Interviewer: The target is large ribosomal subunit protein uL29 from the Parcubacteria group: MDFQDISKKSKEDLQTLLSEQREELRELRFKLAANQLKSVRKVRVARNTIARIQTRLKQMQSEETTTA

The starting nanobody, numbered sequentially along its chain, is: QVQLVESGGGLVQTGGSLRLSCAASGRTSSTKLYGWFRQAPGKEREFVSSITGSGGFTFYANSVKGRFTISRDNAKNTVYLQMNSLKAEDTAVYYCAASEVLLVFSPDPRDWDYWGQGTQVTVSS

Co-folded model of the target and the binder:
Amino acid sequence: MDFQDISKKSKEDLQTLLSEQREELRELRFKLAANQLKSVRKVRVARNTIARIQTRLKQMQSEETTTA
Amino acid sequence: QVQLVESGGGLVQTGGSLRLSCAASGRTSSTKLYGWFRQAPGKEREFVSSITGSGGFTFYANSVKGRFTISRDNAKNTVYLQMNSLKAEDTAVYYCAASEVLLVFSPDPRDWDYWGQGTQVTVSS
């Protein structure tokens, strides 16, 4: 899966995905603090995914301003 | 404790279509992500497609985008992969996978918790 899938999602879809991924990160961090998470890798992946979605949303705001 | 069973593989000519099925059973209520991977002989297992457990979002590898469609039937706990316009390079064993964690951009097999046995897809010219 590469960044191009993010670029084709609507702004509404990306905002929903961002919210869901942030909720998942909170759950992962809670499990990590409770020593119930086997792989810290999932925390790292969740954070990276959030960052990619945020980057695309910022790009869309710039594109919207430029074309409007 | 999720069991995944793939079906629908087979031999098809270039340009043809197949629909793969993945039946999920066991404790499926905690599953947040379903996906398909494939592995050709001598190659590493590669990401093909994924769908959120809610069915709201789908993702595809660039090599299959526009040709493959992932879907889910929540009532049957079954995930489908509709493969159209098949090419020789699509020949592989296709694996269904599931994760209890919503990692929407997780093409690494190490991030997936449950795996099926695989179903062979062979595309001949």

Designer: Every structure and outcome here is computed, and none has experimental confirmation.

Interviewer: The first design makes S54→R in the binder's CDR2 and F105→L in CDR3. Is binding preserved?

Designer: Preserved and improved, the prediction says, so this becomes the current lead. F105 lay against the target's M1, whereas leucine settles against I6, T49 and R52, perhaps fitting between them more easily than a ring. R54 brushes the target's E20, where serine had no steady partner. Either change could be responsible.

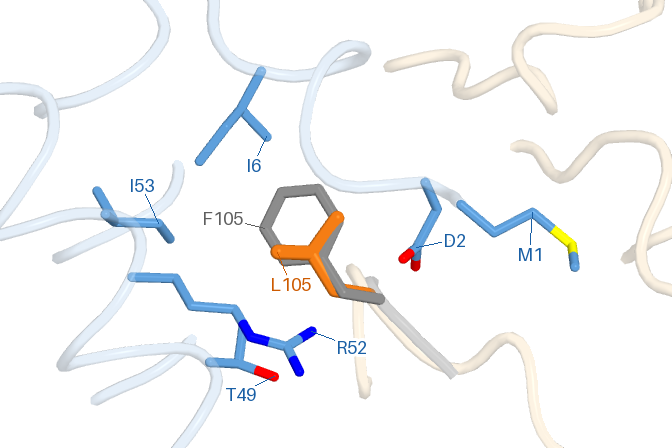
F105→L near target M1, I6, T49 and R52, with the old side chain gray, the new one orange and target residues blue. Throughout, dashed lines are the polar contacts of just the one model drawn; the text counts only contacts that most of the models share.

Interviewer: Does P107→T, in CDR3, bind more strongly than the current lead?

Designer: It is predicted to, and it takes over. Proline had no steady contact here, threonine only grazes the target's M1, and the binder's N62 and K65 lose contacts with target Q4. The contacts don't explain the gain.

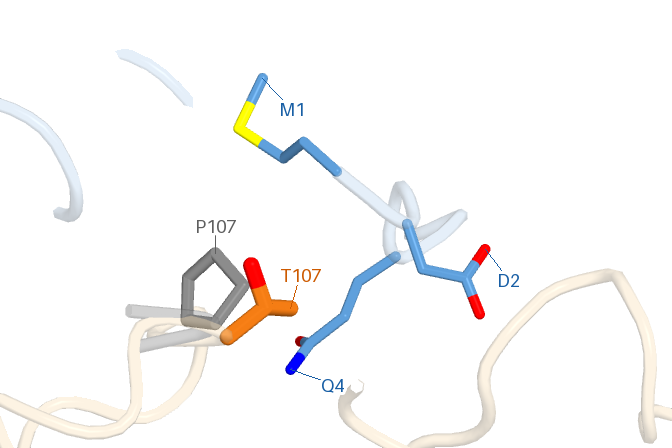
P107→T beside target M1, D2 and Q4.

Interviewer: How do you rate F57→Y in CDR2 with L102→E in CDR3?

Designer: Most likely harmful to predicted binding, so both are dropped. Tyrosine adds a hydrogen bond to the target's D13 but gives up phenylalanine's contact with T16. L102 rested against the target's E20 and E24, and glutamate puts a negative charge beside both. Repulsion is plausible, though the changes aren't separated.

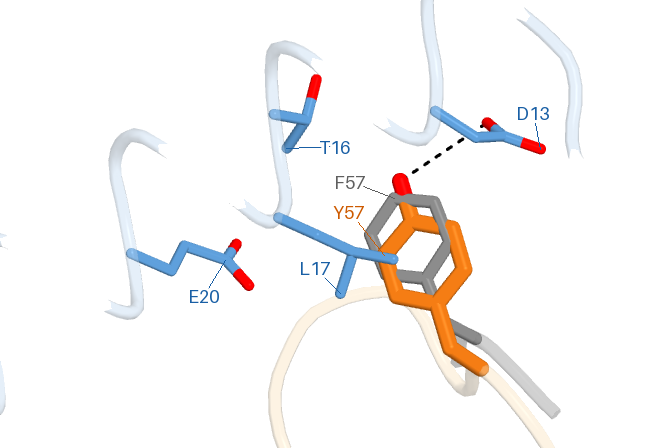
F57→Y with target D13, T16, L17 and E20.

Interviewer: What follows from E100→D, V101→I, L102→Q and D113→G, all in CDR3?

Designer: Impaired binding is predicted, and the current lead stays. D100 and I101 touch what their predecessors did. Q102 trades leucine's packing for a hydrogen bond to the target's E20, while G113 forfeits a salt bridge to K42. Either loss could matter.

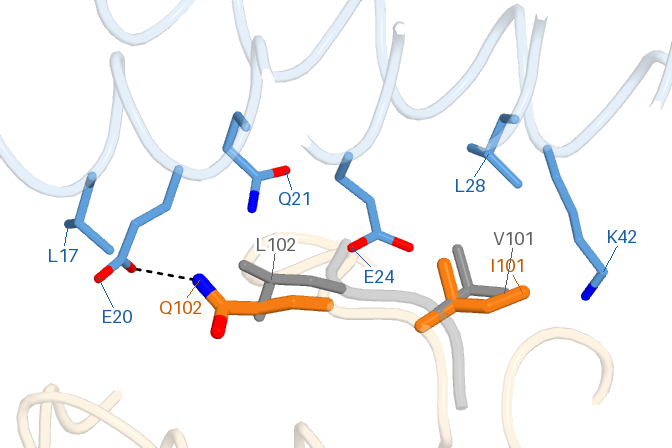
L102→Q and V101→I among target E20, Q21, E24, L28 and K42.

Interviewer: Stronger or weaker with L103→F and D111→L in CDR3?

Designer: Weaker in the prediction, so neither is kept. L103 nestled against the target's K42, V45 and A46, but phenylalanine only skims Q21 and V45, suggesting a poor fit. L111 lies against the target's R41 and V45, yet cannot form the salt bridge aspartate made with R41.

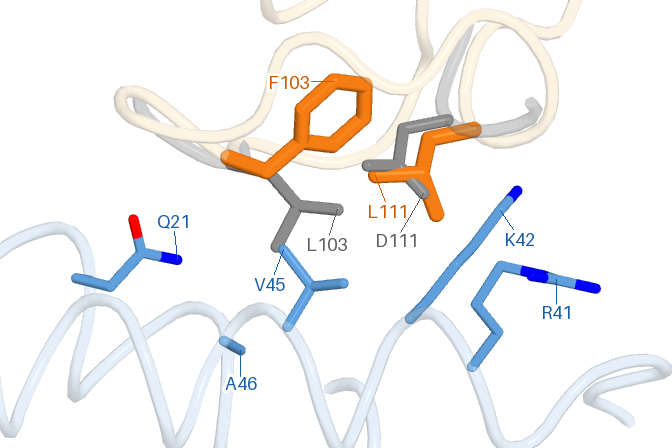
D111→L and L103→F near target Q21, R41, K42, V45 and A46.

Interviewer: Does binding survive V104→P in CDR3?

Designer: Yes, it is predicted to be essentially preserved, and the current lead keeps valine. The backbone hydrogen bond to the target's Q21 disappears, consistent with proline having no amide hydrogen. The ring meets the target's T49 instead, which may compensate.

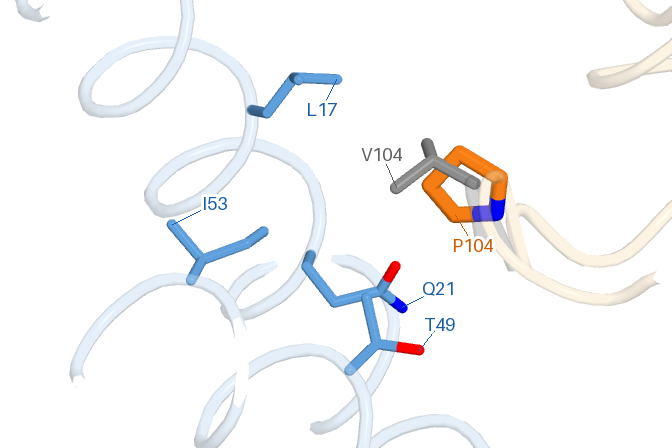
V104→P with target L17, Q21, T49 and I53.

Interviewer: Next come T31→I in CDR1, G55→S and F57→I in CDR2, and W112→F in CDR3. How does that compare with the current lead?

Designer: The variant appears stronger in the prediction, and all of these changes carry forward. Serine hydrogen-bonds to the target's E20, where glycine had no steady contact. I57 covers the target's D13, T16 and L17 as phenylalanine did, and positions 31 and 112 stay off the interface. Binder V104 also gains contact with L17, and T107 bonds to the backbone of target D2. The serine bond is an attractive explanation, but it isn't isolated.

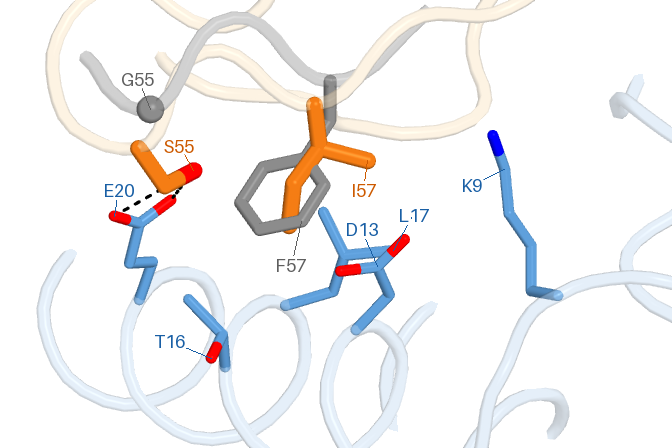
F57→I and G55→S along target D13, T16, L17 and E20.

Interviewer: How would you rate S55→R alone, in CDR2?

Designer: Probably harmful to computed binding, so serine stays. Arginine might seem a natural partner for the target's E20, but it lies against T16 and the hydrogen bond is lost. This suggests that a short hydroxyl side chain sits at the right distance.

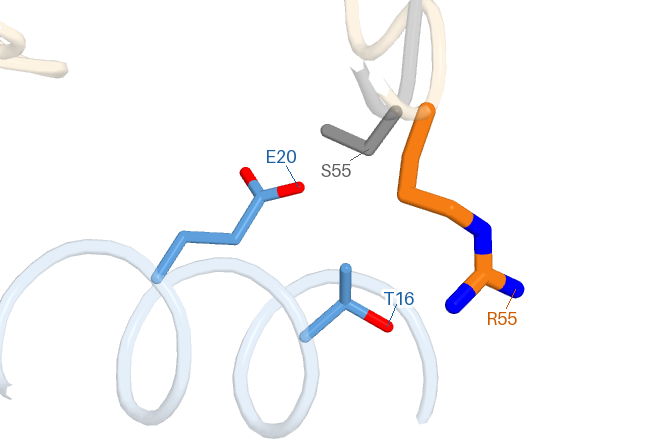
S55→R beside target T16 and E20.

Interviewer: What is the outcome of R54→Y with S55→K in the same loop?

Designer: Predicted binding is impaired, and the design is set aside. In the current lead, R54 forms salt bridges with the target's E20 and E23, whereas uncharged tyrosine merely brushes E20. Lysine rests on the target's T16 without replacing serine's hydrogen bond. Both changes loosen contact with this acidic patch.

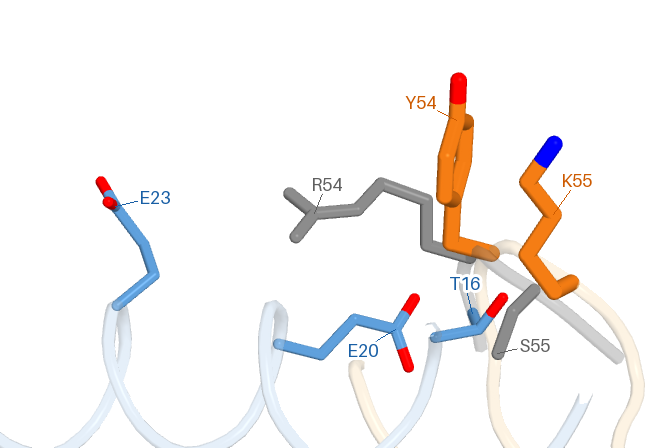
S55→K and R54→Y with target T16, E20 and E23.

Interviewer: Is F59→L in CDR2 with L103→I in CDR3 stronger or weaker?

Designer: Neither; the prediction is about equal, so the current lead stands. F59 covered the target's Q4, K9 and L17, while the smaller leucine only grazes Q4 and K9. I103 keeps leucine's contacts with V45 and A46. Binder L105 shifts from the target's Q4 and T49 to L17 and I53, which may offset the loss.

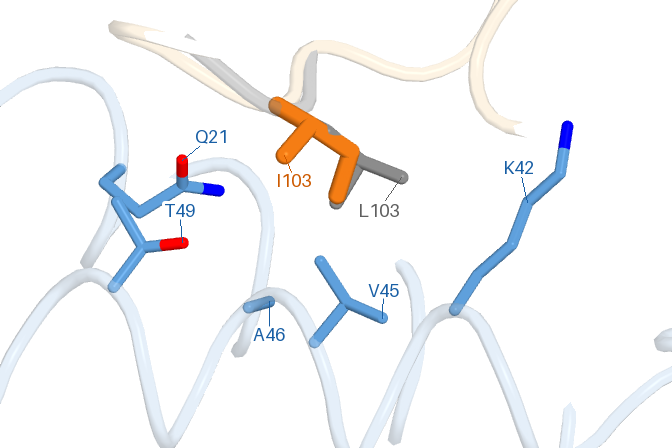
L103→I near target K42, V45, A46 and T49.

Interviewer: Is binding preserved with S55→D in CDR2 and D111→G in CDR3?

Designer: No, it is predicted to fall sharply, and both are discarded. Aspartate replaces the hydrogen bond to the target's E20 with a like charge nearby. Glycine removes the salt bridge to the target's R41. Disrupting polar contacts at separate sites probably accounts for the drop.

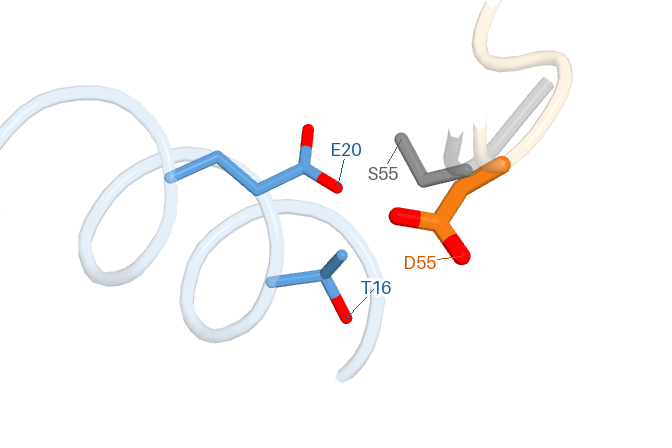
S55→D next to target T16 and E20.

Interviewer: Compare the current lead with K32→V in CDR1, S55→V in CDR2, and E100→Y and D113→E in CDR3.

Designer: The current lead is predicted to bind far more strongly, and it remains. V32 abandons lysine's salt bridges with the target's E24 and E27. V55 touches T16 but has no hydroxyl for E20. Y100 still only grazes the target's E24, and E113 keeps the bridge to K42, so suspicion falls mainly on positions 32 and 55.

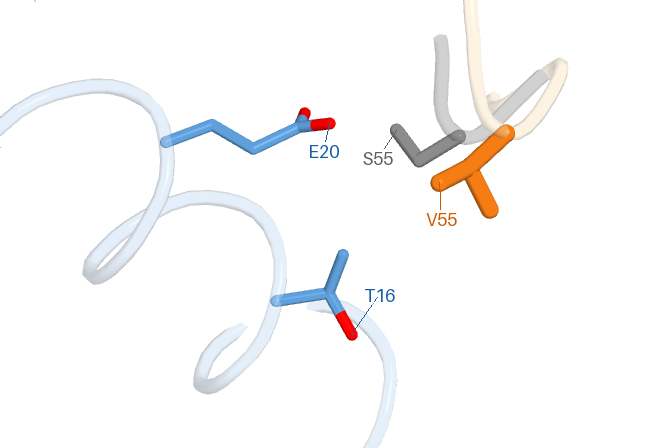
S55→V alongside target T16 and E20.

Interviewer: What is your verdict on V101→Y with L102→Q in CDR3?

Designer: Likely harmful to modelled binding, so neither carries forward. Tyrosine keeps valine's contacts with the target's E24, L28 and K42 and also reaches L37. Glutamine retains leucine's contacts and adds a hydrogen bond to E20. Binder L105 loses the target's Q4, but otherwise the contacts offer little explanation. Extra contacts need not mean a better fit.

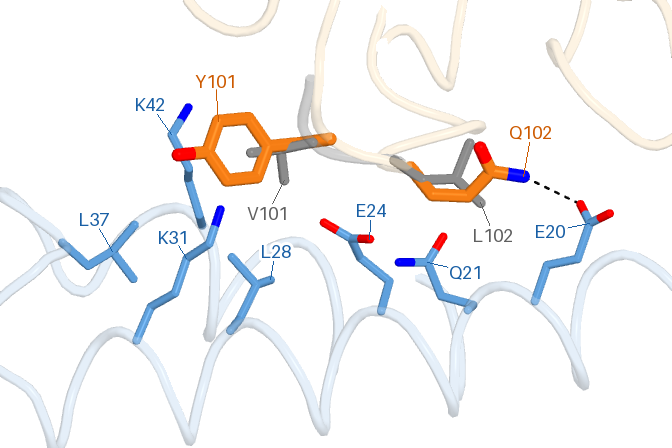
L102→Q and V101→Y with target E20, Q21, E24, L28, L37 and K42.

Interviewer: How do S55→L and F59→W in CDR2 fare with L103→F and R110→K in CDR3?

Designer: Binding is predicted to be badly impaired, and none is kept. L55 touches the target's T16 and E20 without serine's hydrogen bond. W59 extends to the target's I6, F103 swaps A46 for K42, and K110 only skims R41, near which arginine sat. Backbone bonds from the binder's L102 to E24 and V104 to Q21 also vanish, so the added bulk may displace CDR3.

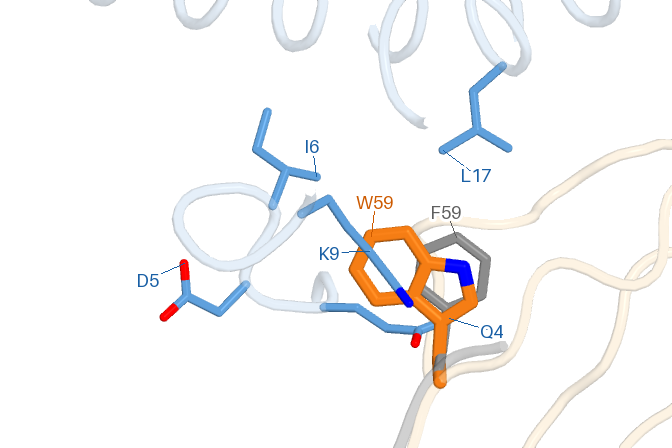
F59→W among target Q4, I6, K9 and L17.

Interviewer: And L103→I by itself in CDR3: stronger or weaker?

Designer: Weaker, by the prediction, so leucine stays. Both side chains meet the target's V45 and A46, but the binder's L105 loses Q4. Branching closer to the backbone may nudge the loop. The same change looked neutral alongside F59→L, so its effect seems to depend on context.

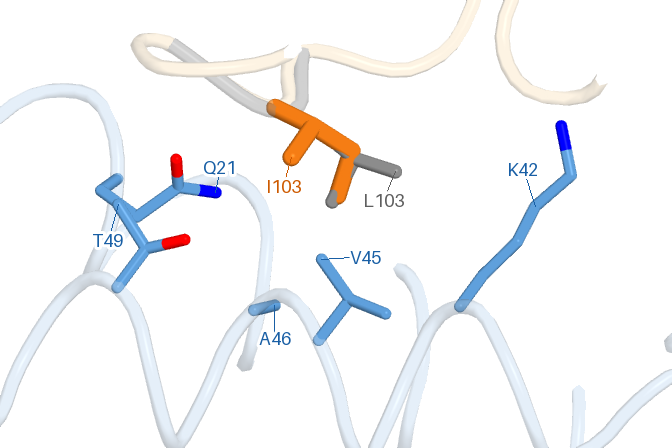
L103→I with target Q21, V45, A46 and T49.

Interviewer: Does binding hold up with R54→Q in CDR2 and L102→W in CDR3?

Designer: No, a large reduction is predicted, and the current lead is unchanged. Glutamine loses the salt bridges to the target's E20 and E23. Tryptophan spreads onto L17 and Q21 but loses leucine's backbone bond to E24, while binder V104 and T107 lose hydrogen bonds too. Lost charge and crowding could both contribute.

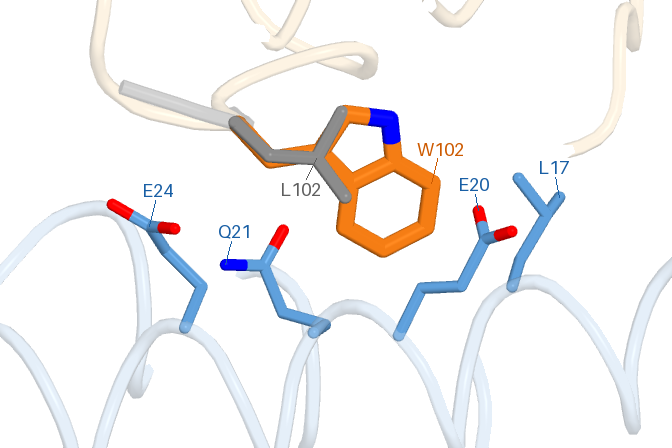
L102→W against target L17, E20, Q21 and E24.

Interviewer: Which binds more strongly, the current lead or R54→I with S55→R in CDR2?

Designer: The current lead, according to the prediction, so it stays. This effectively moves the arginine along by one position, where it meets the target's T16 and gives up serine's bond to E20. I54 cannot bridge to E20 or E23. Exactly where the positive charge sits seems to matter.

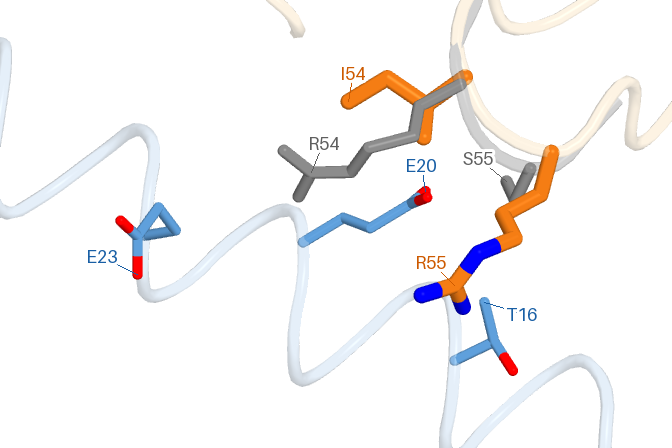
S55→R and R54→I near target T16, E20 and E23.

Interviewer: How do you rate V101→D with S106→R in CDR3?

Designer: Harmful to predicted binding, most likely, and both are dropped. Aspartate gains a salt bridge to the target's K42, but leaves L28 and sits near the negative E24. R106 reaches the target's F3 and V45, which serine did not, yet brings positive charge near R41, and binder D108 loses its bridge there. Each gain comes with possible repulsion.

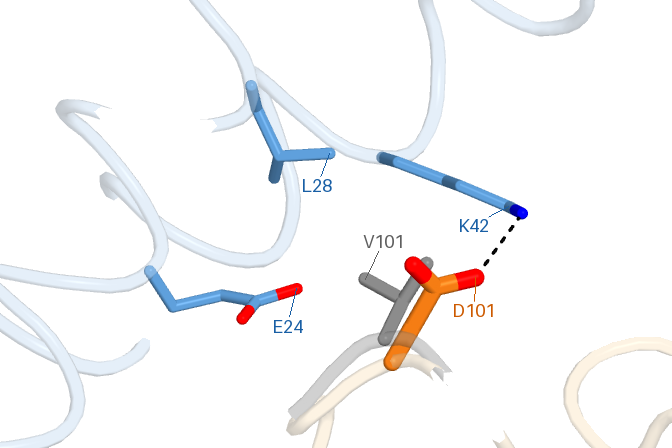
V101→D with target E24, L28 and K42.

Interviewer: What is the outcome of V104→P with R110→E in CDR3?

Designer: Improved binding is predicted, and this becomes the current lead. Proline keeps valine's contact with the target's L17 but loses Q21, backbone bond included. E110 has no steady partner, yet it removes a positive charge from beside the target's R41. Since proline alone was neutral earlier, relief of repulsion is a reasonable inference, although the surrounding sequence has since changed.

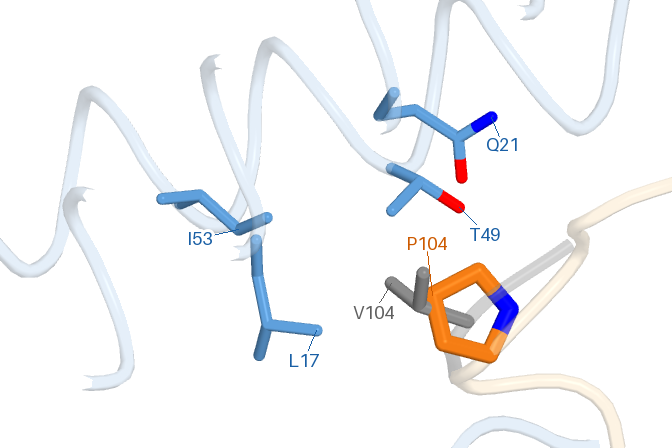
V104→P near target L17, Q21, T49 and I53.

Interviewer: Which design is best overall?

Designer: That last one, which is predicted to bind far better than the start and has a confidently modelled interface. It carries T31→I, S54→R, G55→S, F57→I, V104→P, F105→L, P107→T, R110→E and W112→F.

Its sequence is: QVQLVESGGGLVQTGGSLRLSCAASGRTSSIKLYGWFRQAPGKEREFVSSITGRSGITFYANSVKGRFTISRDNAKNTVYLQMNSLKAEDTAVYYCAASEVLLPLSTDPEDFDYWGQGTQVTVSS

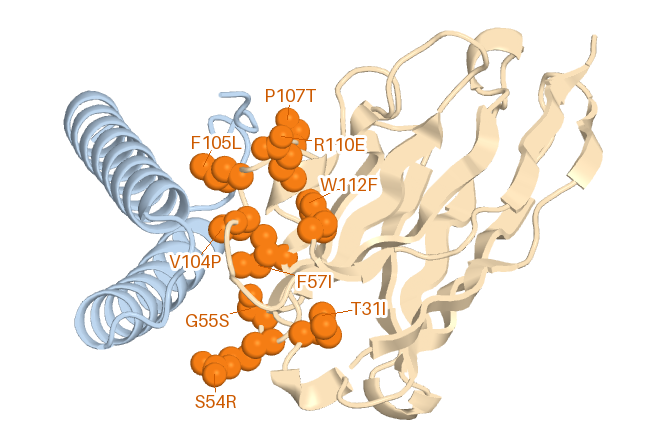
The final complex, with the target pale blue, the binder pale orange and side chains that differ from the start as orange spheres.

Interviewer: What does this target want from a binder?

Designer: The predictions favor matching its charged patches precisely. On the acidic side, binder K32 pairs with target E24 and E27, R54 pairs with E23, and a small serine at 55 hydrogen-bonds to E20. On the basic side, binder D108 and D111 pair with target R41.

Around these, they favor mostly moderate-sized nonpolar side chains. Binder I57, F59 and P104 gather on target L17. V101 meets E24, L28 and K42, while L102 rests on E20 and E24 with backbone bonds to Q21 and E24. L103 covers V45 and A46, and L105 reaches F3, Q4, I6 and T49.

The predictions argue against replacing S55, giving up salt bridges, placing acids near the target's E20 and E24, or placing bases near R41. Designs with aromatic rings at binder positions 101 to 103 also fare worse. Most of that evidence comes from combined changes, with the clearest single-change support for keeping serine at 55 and leucine at 103.